# Substitutions in a nanobody against a copper-binding protein

The starting design is a nanobody that sets all three CDR loops against strands and loops of a copper-binding protein from *Azospira inquinata*.

Target sequence: MSPIPIAGQGTVPAESEAPAIPALIRKVDIAKARVMLTHAPVPSLHMSAMTMYFPVKDPAQLQGLKPGMKVQVVFSEREGRVEVAGIRAEE

Starting design: EVKLVESGGGLVQPGGSLRLSCAASGSSDPFWLMGWYRQTPGKQRDLVADITVTRRTKYGDSVKGRFTISRDNTKNTVYLQMNSLKPEDTAVYYCYGVDSDDKKYWGQGTQVTVSS

Predicted starting complex, target first:
Amino acid sequence: MSPIPIAGQGTVPAESEAPAIPALIRKVDIAKARVMLTHAPVPSLHMSAMTMYFPVKDPAQLQGLKPGMKVQVVFSEREGRVEVAGIRAEE
Amino acid sequence: EVKLVESGGGLVQPGGSLRLSCAASGSSDPFWLMGWYRQTPGKQRDLVADITVTRRTKYGDSVKGRFTISRDNTKNTVYLQMNSLKPEDTAVYYCYGVDSDDKKYWGQGTQVTVSS
Repeated sequence: MSPIPIAGQGTVPAESEAPAIPALIRKVDIAKARVMLTHAPVPSLHMSAMTMYFPVKDPAQLQGLKPGMKVQVVFSEREGRVEVAGIRAEE
Repeated sequence: EVKLVESGGGLVQPGGSLRLSCAASGSSDPFWLMGWYRQTPGKQRDLVADITVTRRTKYGDSVKGRFTISRDNTKNTVYLQMNSLKPEDTAVYYCYGVDSDDKKYWGQGTQVTVSS
């Protein structure tokens, strides 16, 4: 995998693969393409464990997800906002 | 209903300190952006400081080095520590937040007066 760094002042090669973060689905909002997650800490984004709605980049990824499911989540930050770049259920 | 409730304003002498707090009530969802603006009579509200859920901060030029913003995401609460206060800091300070739907909220404001 070959990440593409974003050009900019003071930017390290930042587009490395983000780790999957374990989380628990609290709510799924299909109409607004959002998922409420109780998630483990995300050190790369300076986020502690918390419960929050996150918009989902690809709404199709919400298909079949339900409250109470454990998931692995890849977060990304864009324009100061955090979103779900990928989400998949655990067994 | 979501409300932002400020506290901590008051009268203080130049060189003094105040700590403002603002809690969001009625929301189950933390705001991705919270912060403070201030307004003096006859002027637009100016950014004092804001902070994201990832703890990225921005400060107005006139307060850098003197004010510190912080937040507690689990309480959906933002704090502003104001040190080395000057008469020019006298203003109404408004809490500000943006929720996950990008809806914007303002508090009612708290007066800070710096006067000898």

Numbering is sequential along each chain. The binder's P30, V53, T54 and N73 cover a hydrophobic target patch of L45, M47, M50 and M52, while CDR3 meets the target's basic K32, R34 and R81. All structures and outcomes here come from computation, not experiment.

## T52I and D102S

CDR2's T52 grazes target G80, and CDR3's D102 forms a salt bridge with target R81. What happens when they become isoleucine and serine?

The pair is predicted to be very harmful, so the starting design remains the running best. No reliable binding arrangement emerges. Losing the salt bridge may matter, but the two effects cannot be separated.

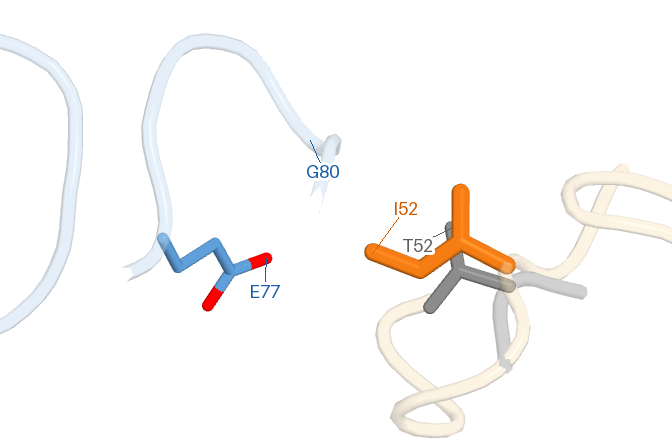
T52I beside target E77 and G80, with the old side chain gray, the new one orange and target residues blue. Each close-up shows one of several predicted models, with close polar atoms joined by dashes; the description keeps to bonds found in a majority of the models.

## S100G

In CDR3, S100 hydrogen-bonds to target R34, rests on target Y53 and bonds through its backbone to target R81. How does glycine compare?

This candidate is predicted to be harmful and is dropped. Only the backbone bond survives, and binder D101 stops packing against target K32. The serine side chain probably helps anchor the loop.

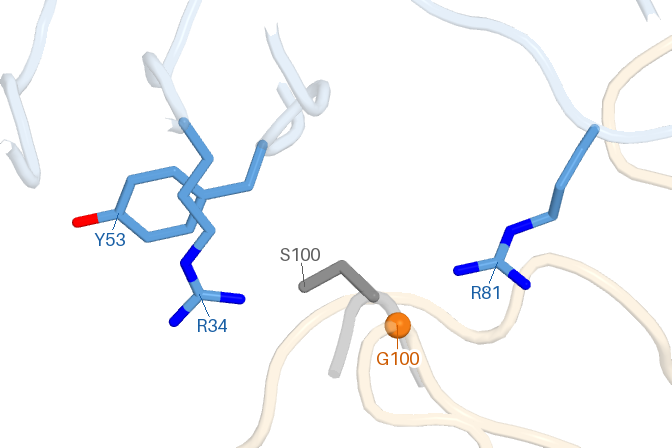
S100G with target R34, Y53 and R81.

## D99W

CDR3's D99 has no consistent contact with the target. What does tryptophan do here?

It is predicted to be harmful, and aspartate stays. Tryptophan finds no steady partner either. Binder R55 gains a hydrogen bond to target H46's backbone, but contacts with target Y53 and K32 are lost, suggesting an indirect shift of the loops.

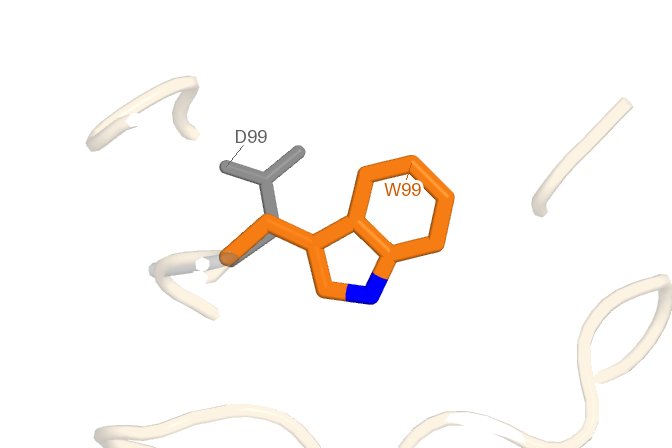
D99W, with no target residue close enough to show.

## V53S

CDR2's V53 nestles against target M47 and M50. How does serine fare?

The substitution is predicted to be very harmful and is discarded. The binder can no longer be placed with confidence, plausibly because a small polar group covers methionines poorly.

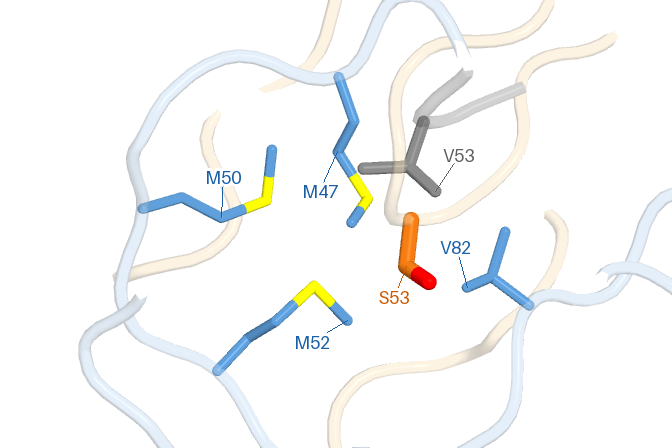
V53S with target M47, M50, M52 and V82.

## S28Y

S28, in CDR1, only brushes target K27 and M36. What follows from tyrosine?

S28Y is predicted to be helpful and joins the running best. The ring merely skims target M36 and T51. Binder R55 gains a hydrogen bond to target H46's backbone, while binder T54 leaves target M47. These contacts offer no clear explanation.

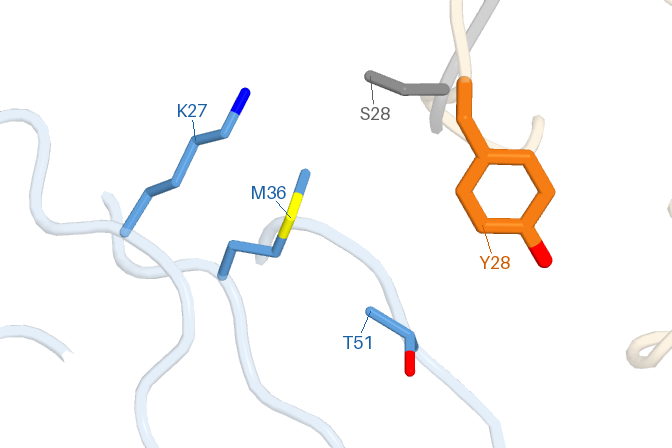
S28Y with target K27, M36 and T51.

## F31P and D101Q

CDR1's F31 lightly touches target M52, while CDR3's D101 lies against target K32 in a salt bridge. What do proline and glutamine bring?

Together they are predicted to be helpful, and both are carried forward. P31 still grazes M52, and Q101 stays against K32, now hydrogen-bonding to its backbone. Either a stiffer CDR1 or the new bond could be responsible.

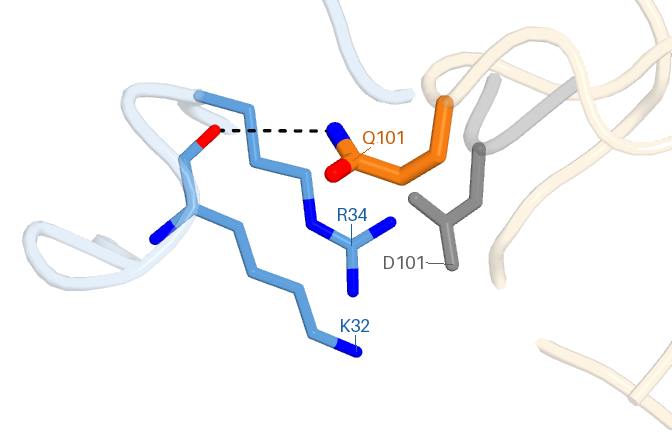
D101Q with target K32 and R34.

## R55Y

CDR2's R55 makes only faint contact with target H46 and S48. How does tyrosine compare?

It is predicted to be very harmful, so arginine stays. The ring settles against H46, but binder S100 loses its hydrogen bond to target R34. Accommodating the ring may disturb the fit elsewhere.

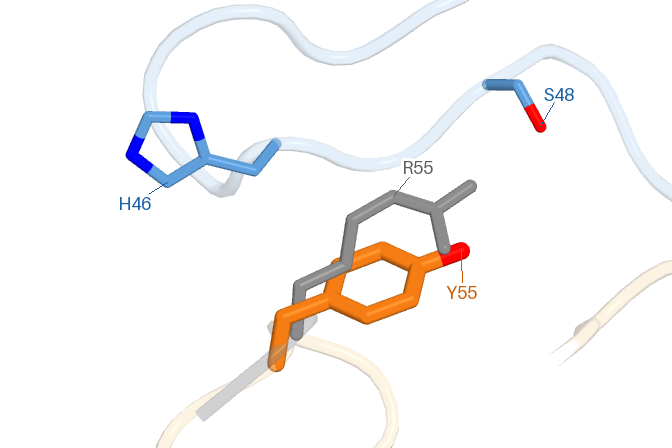
R55Y with target H46 and S48.

## Y28S

In the running best, CDR1's Y28 skims target M36 and Y53. What happens on returning to serine?

The reversal is predicted to be helpful and is kept. Serine skims the same residues, binder R56 gains packing against target G80, and binder D29 and S100 lose theirs against Y53. Since the opposite substitution helps earlier, the preference may depend on binder positions 31 and 101.

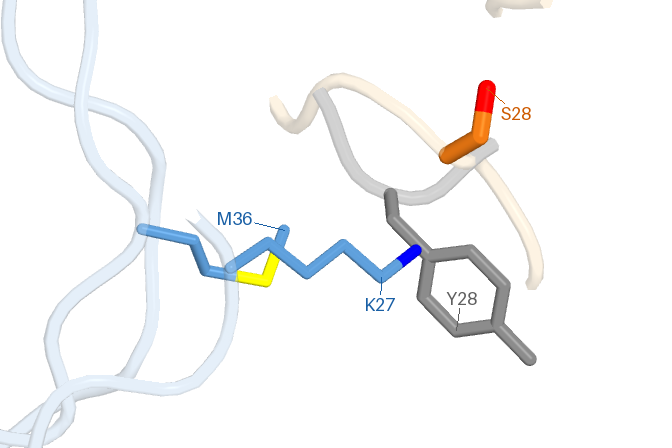
Y28S with target K27 and M36.

## P31G

CDR1's P31 has just a glancing contact with target M52. What does glycine do in its place?

Glycine is predicted to be very harmful and is rejected. The glancing contact remains and CDR1 gains packing against target M36 and Y53, though binder R56 leaves target G80. The likely cost is a floppier loop.

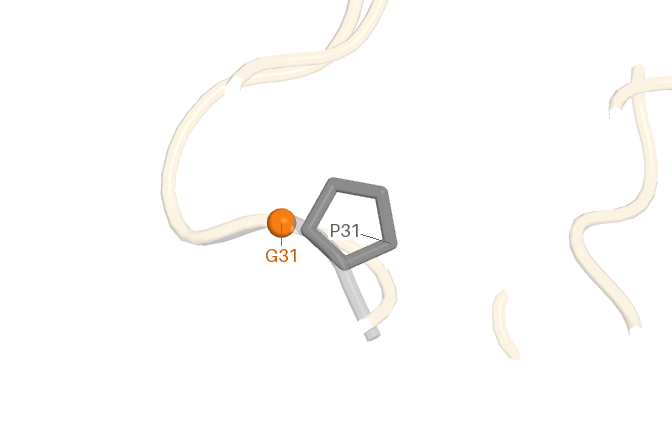
P31G, with no target residue in drawing range.

## W32Y

CDR1's W32 lies against target G80 and R81. How does tyrosine fare there?

This candidate is predicted to be very harmful, and tryptophan stays. Tyrosine reaches the same residues, but CDR3 loses hydrogen bonds to target R34 and K32, and binder R56 leaves G80. The larger ring may brace the neighboring loops.

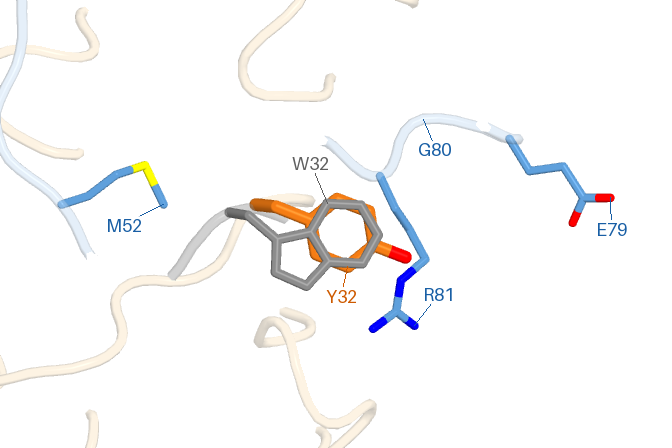
W32Y with target M52, E79, G80 and R81.

## D29N and D102I

CDR1's D29 now forms a salt bridge with target R34, as CDR3's D102 does with target R81. What if they become asparagine and isoleucine?

The combination is predicted to be very harmful and is set aside. No dependable complex emerges. Removing two negative charges opposite arginines is a plausible cause, though each one's share is unknown.

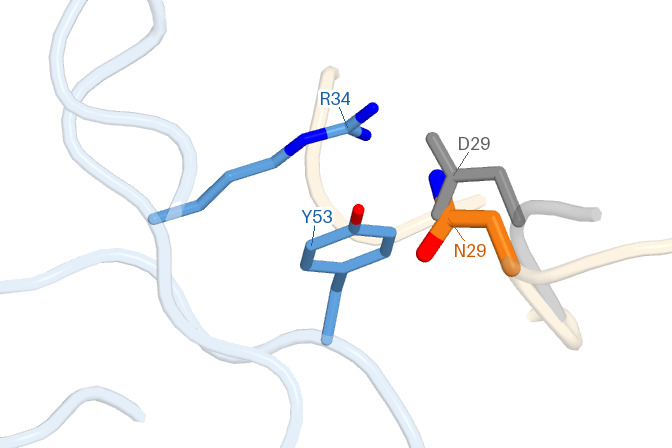
D29N with target R34 and Y53.

## W32E and T54I

CDR1's W32 covers target G80 and R81, and CDR2's T54 rests on target L45. What comes of glutamate and isoleucine?

They are predicted to be very harmful together, and neither is kept. E32 meets target M52, forms a salt bridge with R81 and bonds to target V82's backbone, while I54 adds target M47 and V82. However, binder S100 loses its bond to target R34, and other CDR2 packing slips. The missing tryptophan may outweigh the gains, but isoleucine could also contribute.

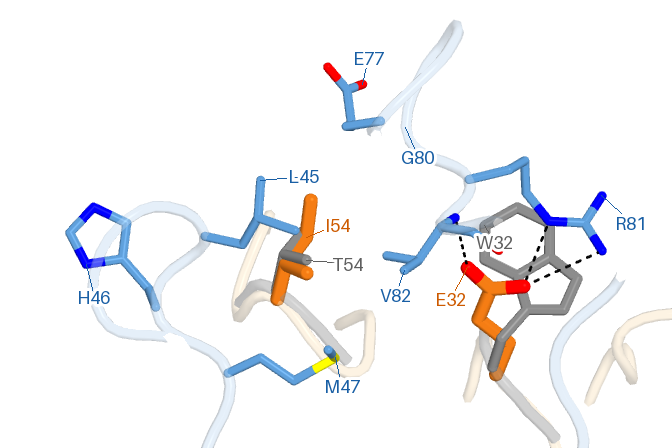
T54I and W32E with target L45, H46, M47, E77, G80, R81 and V82.

## R56H

CDR2's R56 forms a salt bridge with target E77 and lies along target E79 and G80. How does histidine compare?

It is predicted to be harmless, with no real gain, so the running best stands. Histidine only brushes G80, while binder D29 regains packing against target Y53. The salt bridge may contribute little, or its loss may be offset.

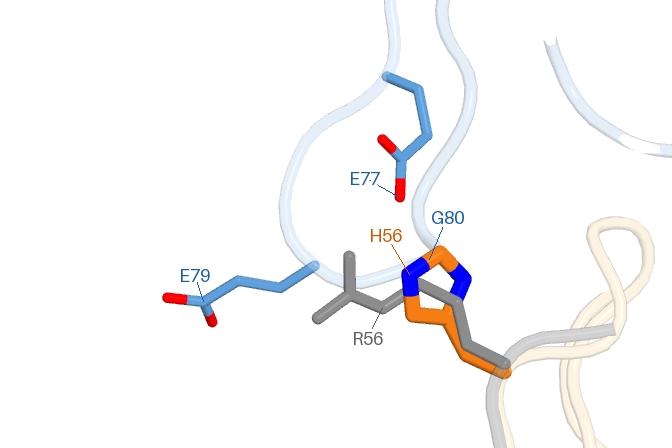
R56H with target E77, E79 and G80.

## P31V

CDR1's P31 sits just within reach of target M52. What does valine do here?

Valine is predicted to be very harmful and is dropped. It also grazes M52, but binder V53 leaves target M47, and binder Q101 loses its bond to target K32. As with glycine, the loop probably misses proline's backbone constraint.

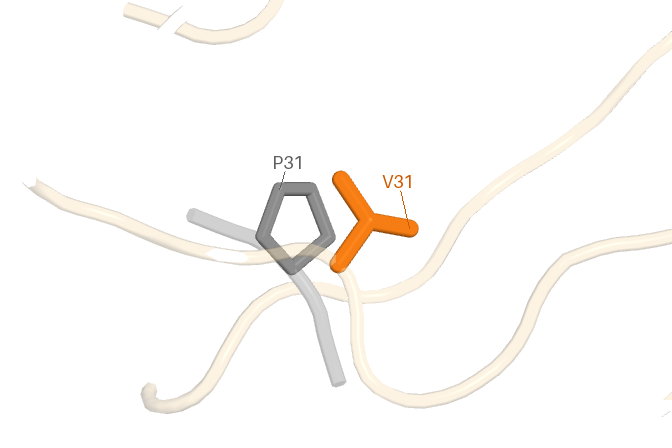
P31V, with no target residue near enough to draw.

## S100L

CDR3's S100 hydrogen-bonds to target R34 and, through its backbone, to target R81. What follows from leucine?

The substitution is predicted to be very harmful, so serine stays. Leucine keeps the backbone bond and reaches target Y53 and P55, but the R34 bond disappears and binder Q101 leaves target K32. Taken with glycine, this suggests a need for a small hydrogen-bonding side chain.

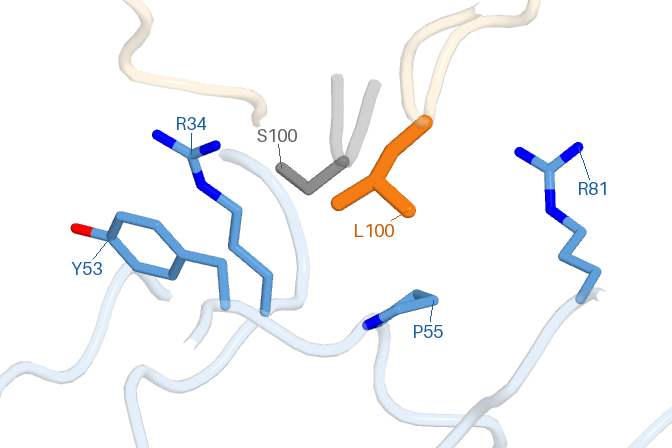
S100L with target R34, Y53, P55 and R81.

## S28Q

CDR1's S28 lightly contacts target M36 and Y53. How does glutamine fare?

This candidate is predicted to be harmless, about level with the running best, which is retained. Glutamine makes the same faint contacts, as might be expected at the interface's edge.

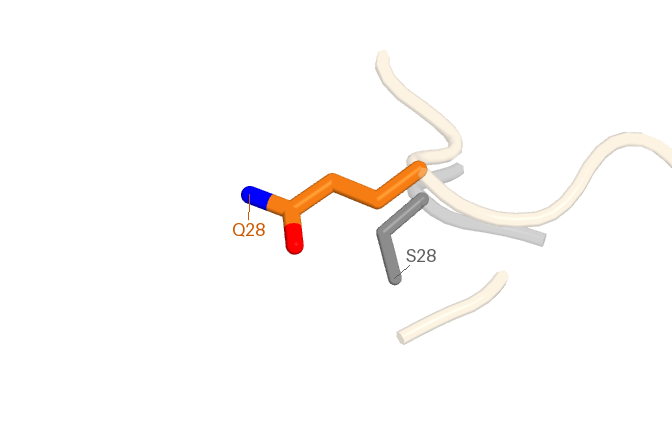
S28Q, with no target residue close enough to show.

## V53F

CDR2's V53 now sits against target M47, M50 and M52. What happens with phenylalanine?

It is predicted to be very harmful and is rejected. The ring keeps those methionines and adds target V82, and hydrogen bonds form elsewhere to the backbones of target Y53 and G80. Yet binder R56, N73 and S100 lose contacts with target G80, M50 and R34, respectively. The bulk probably shifts the binder, so size seems to matter alongside hydrophobicity.

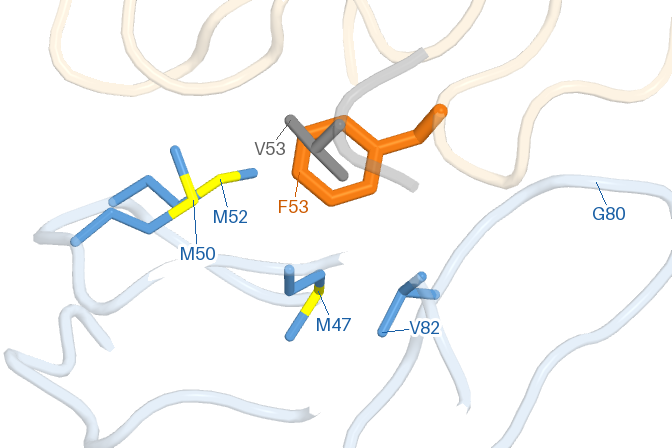
V53F with target M47, M50, M52, G80 and V82.

## What this target wants

The overall best design is: EVKLVESGGGLVQPGGSLRLSCAASGSSDPPWLMGWYRQTPGKQRDLVADITVTRRTKYGDSVKGRFTISRDNTKNTVYLQMNSLKPEDTAVYYCYGVDSQDKKYWGQGTQVTVSS

It differs from the start only by F31P and D101Q, and its predicted interface is far better and confidently modelled.

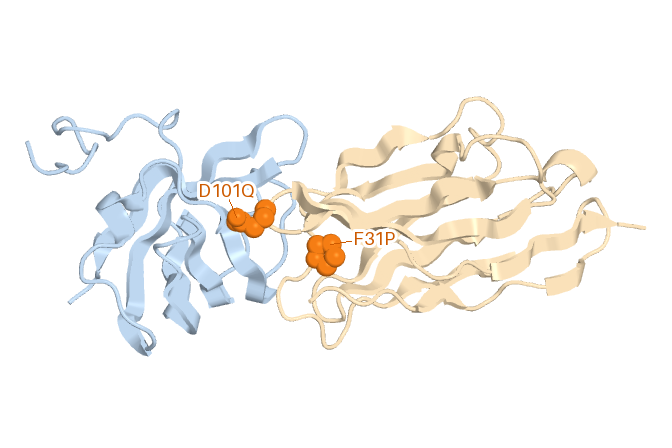
The final complex, with the target pale blue, the binder pale orange and the F31P and D101Q side chains as orange spheres.

On the target's hydrophobic patch, the predictions favor a compact nonpolar side chain at binder position 53, accompanied by binder P30, T54 and framework N73. In CDR1, they favor proline at 31, probably for loop shape, and tryptophan at 32 against target G80 and R81.

Opposite the target's basic residues, they favor polar partners: binder S100 bonding to target R34, and binder Q101 to target K32's backbone. The binder's acidic D29 and D102, paired with target R34 and R81, look worth keeping, though positions 29, 101 and 102 are never changed alone.

Binder positions 28 and 56 appear more tolerant. The predictions argue against aromatic bulk at binder positions 53, 55 and 99, serine at 53, and gaining contacts at the expense of S100's bond to target R34.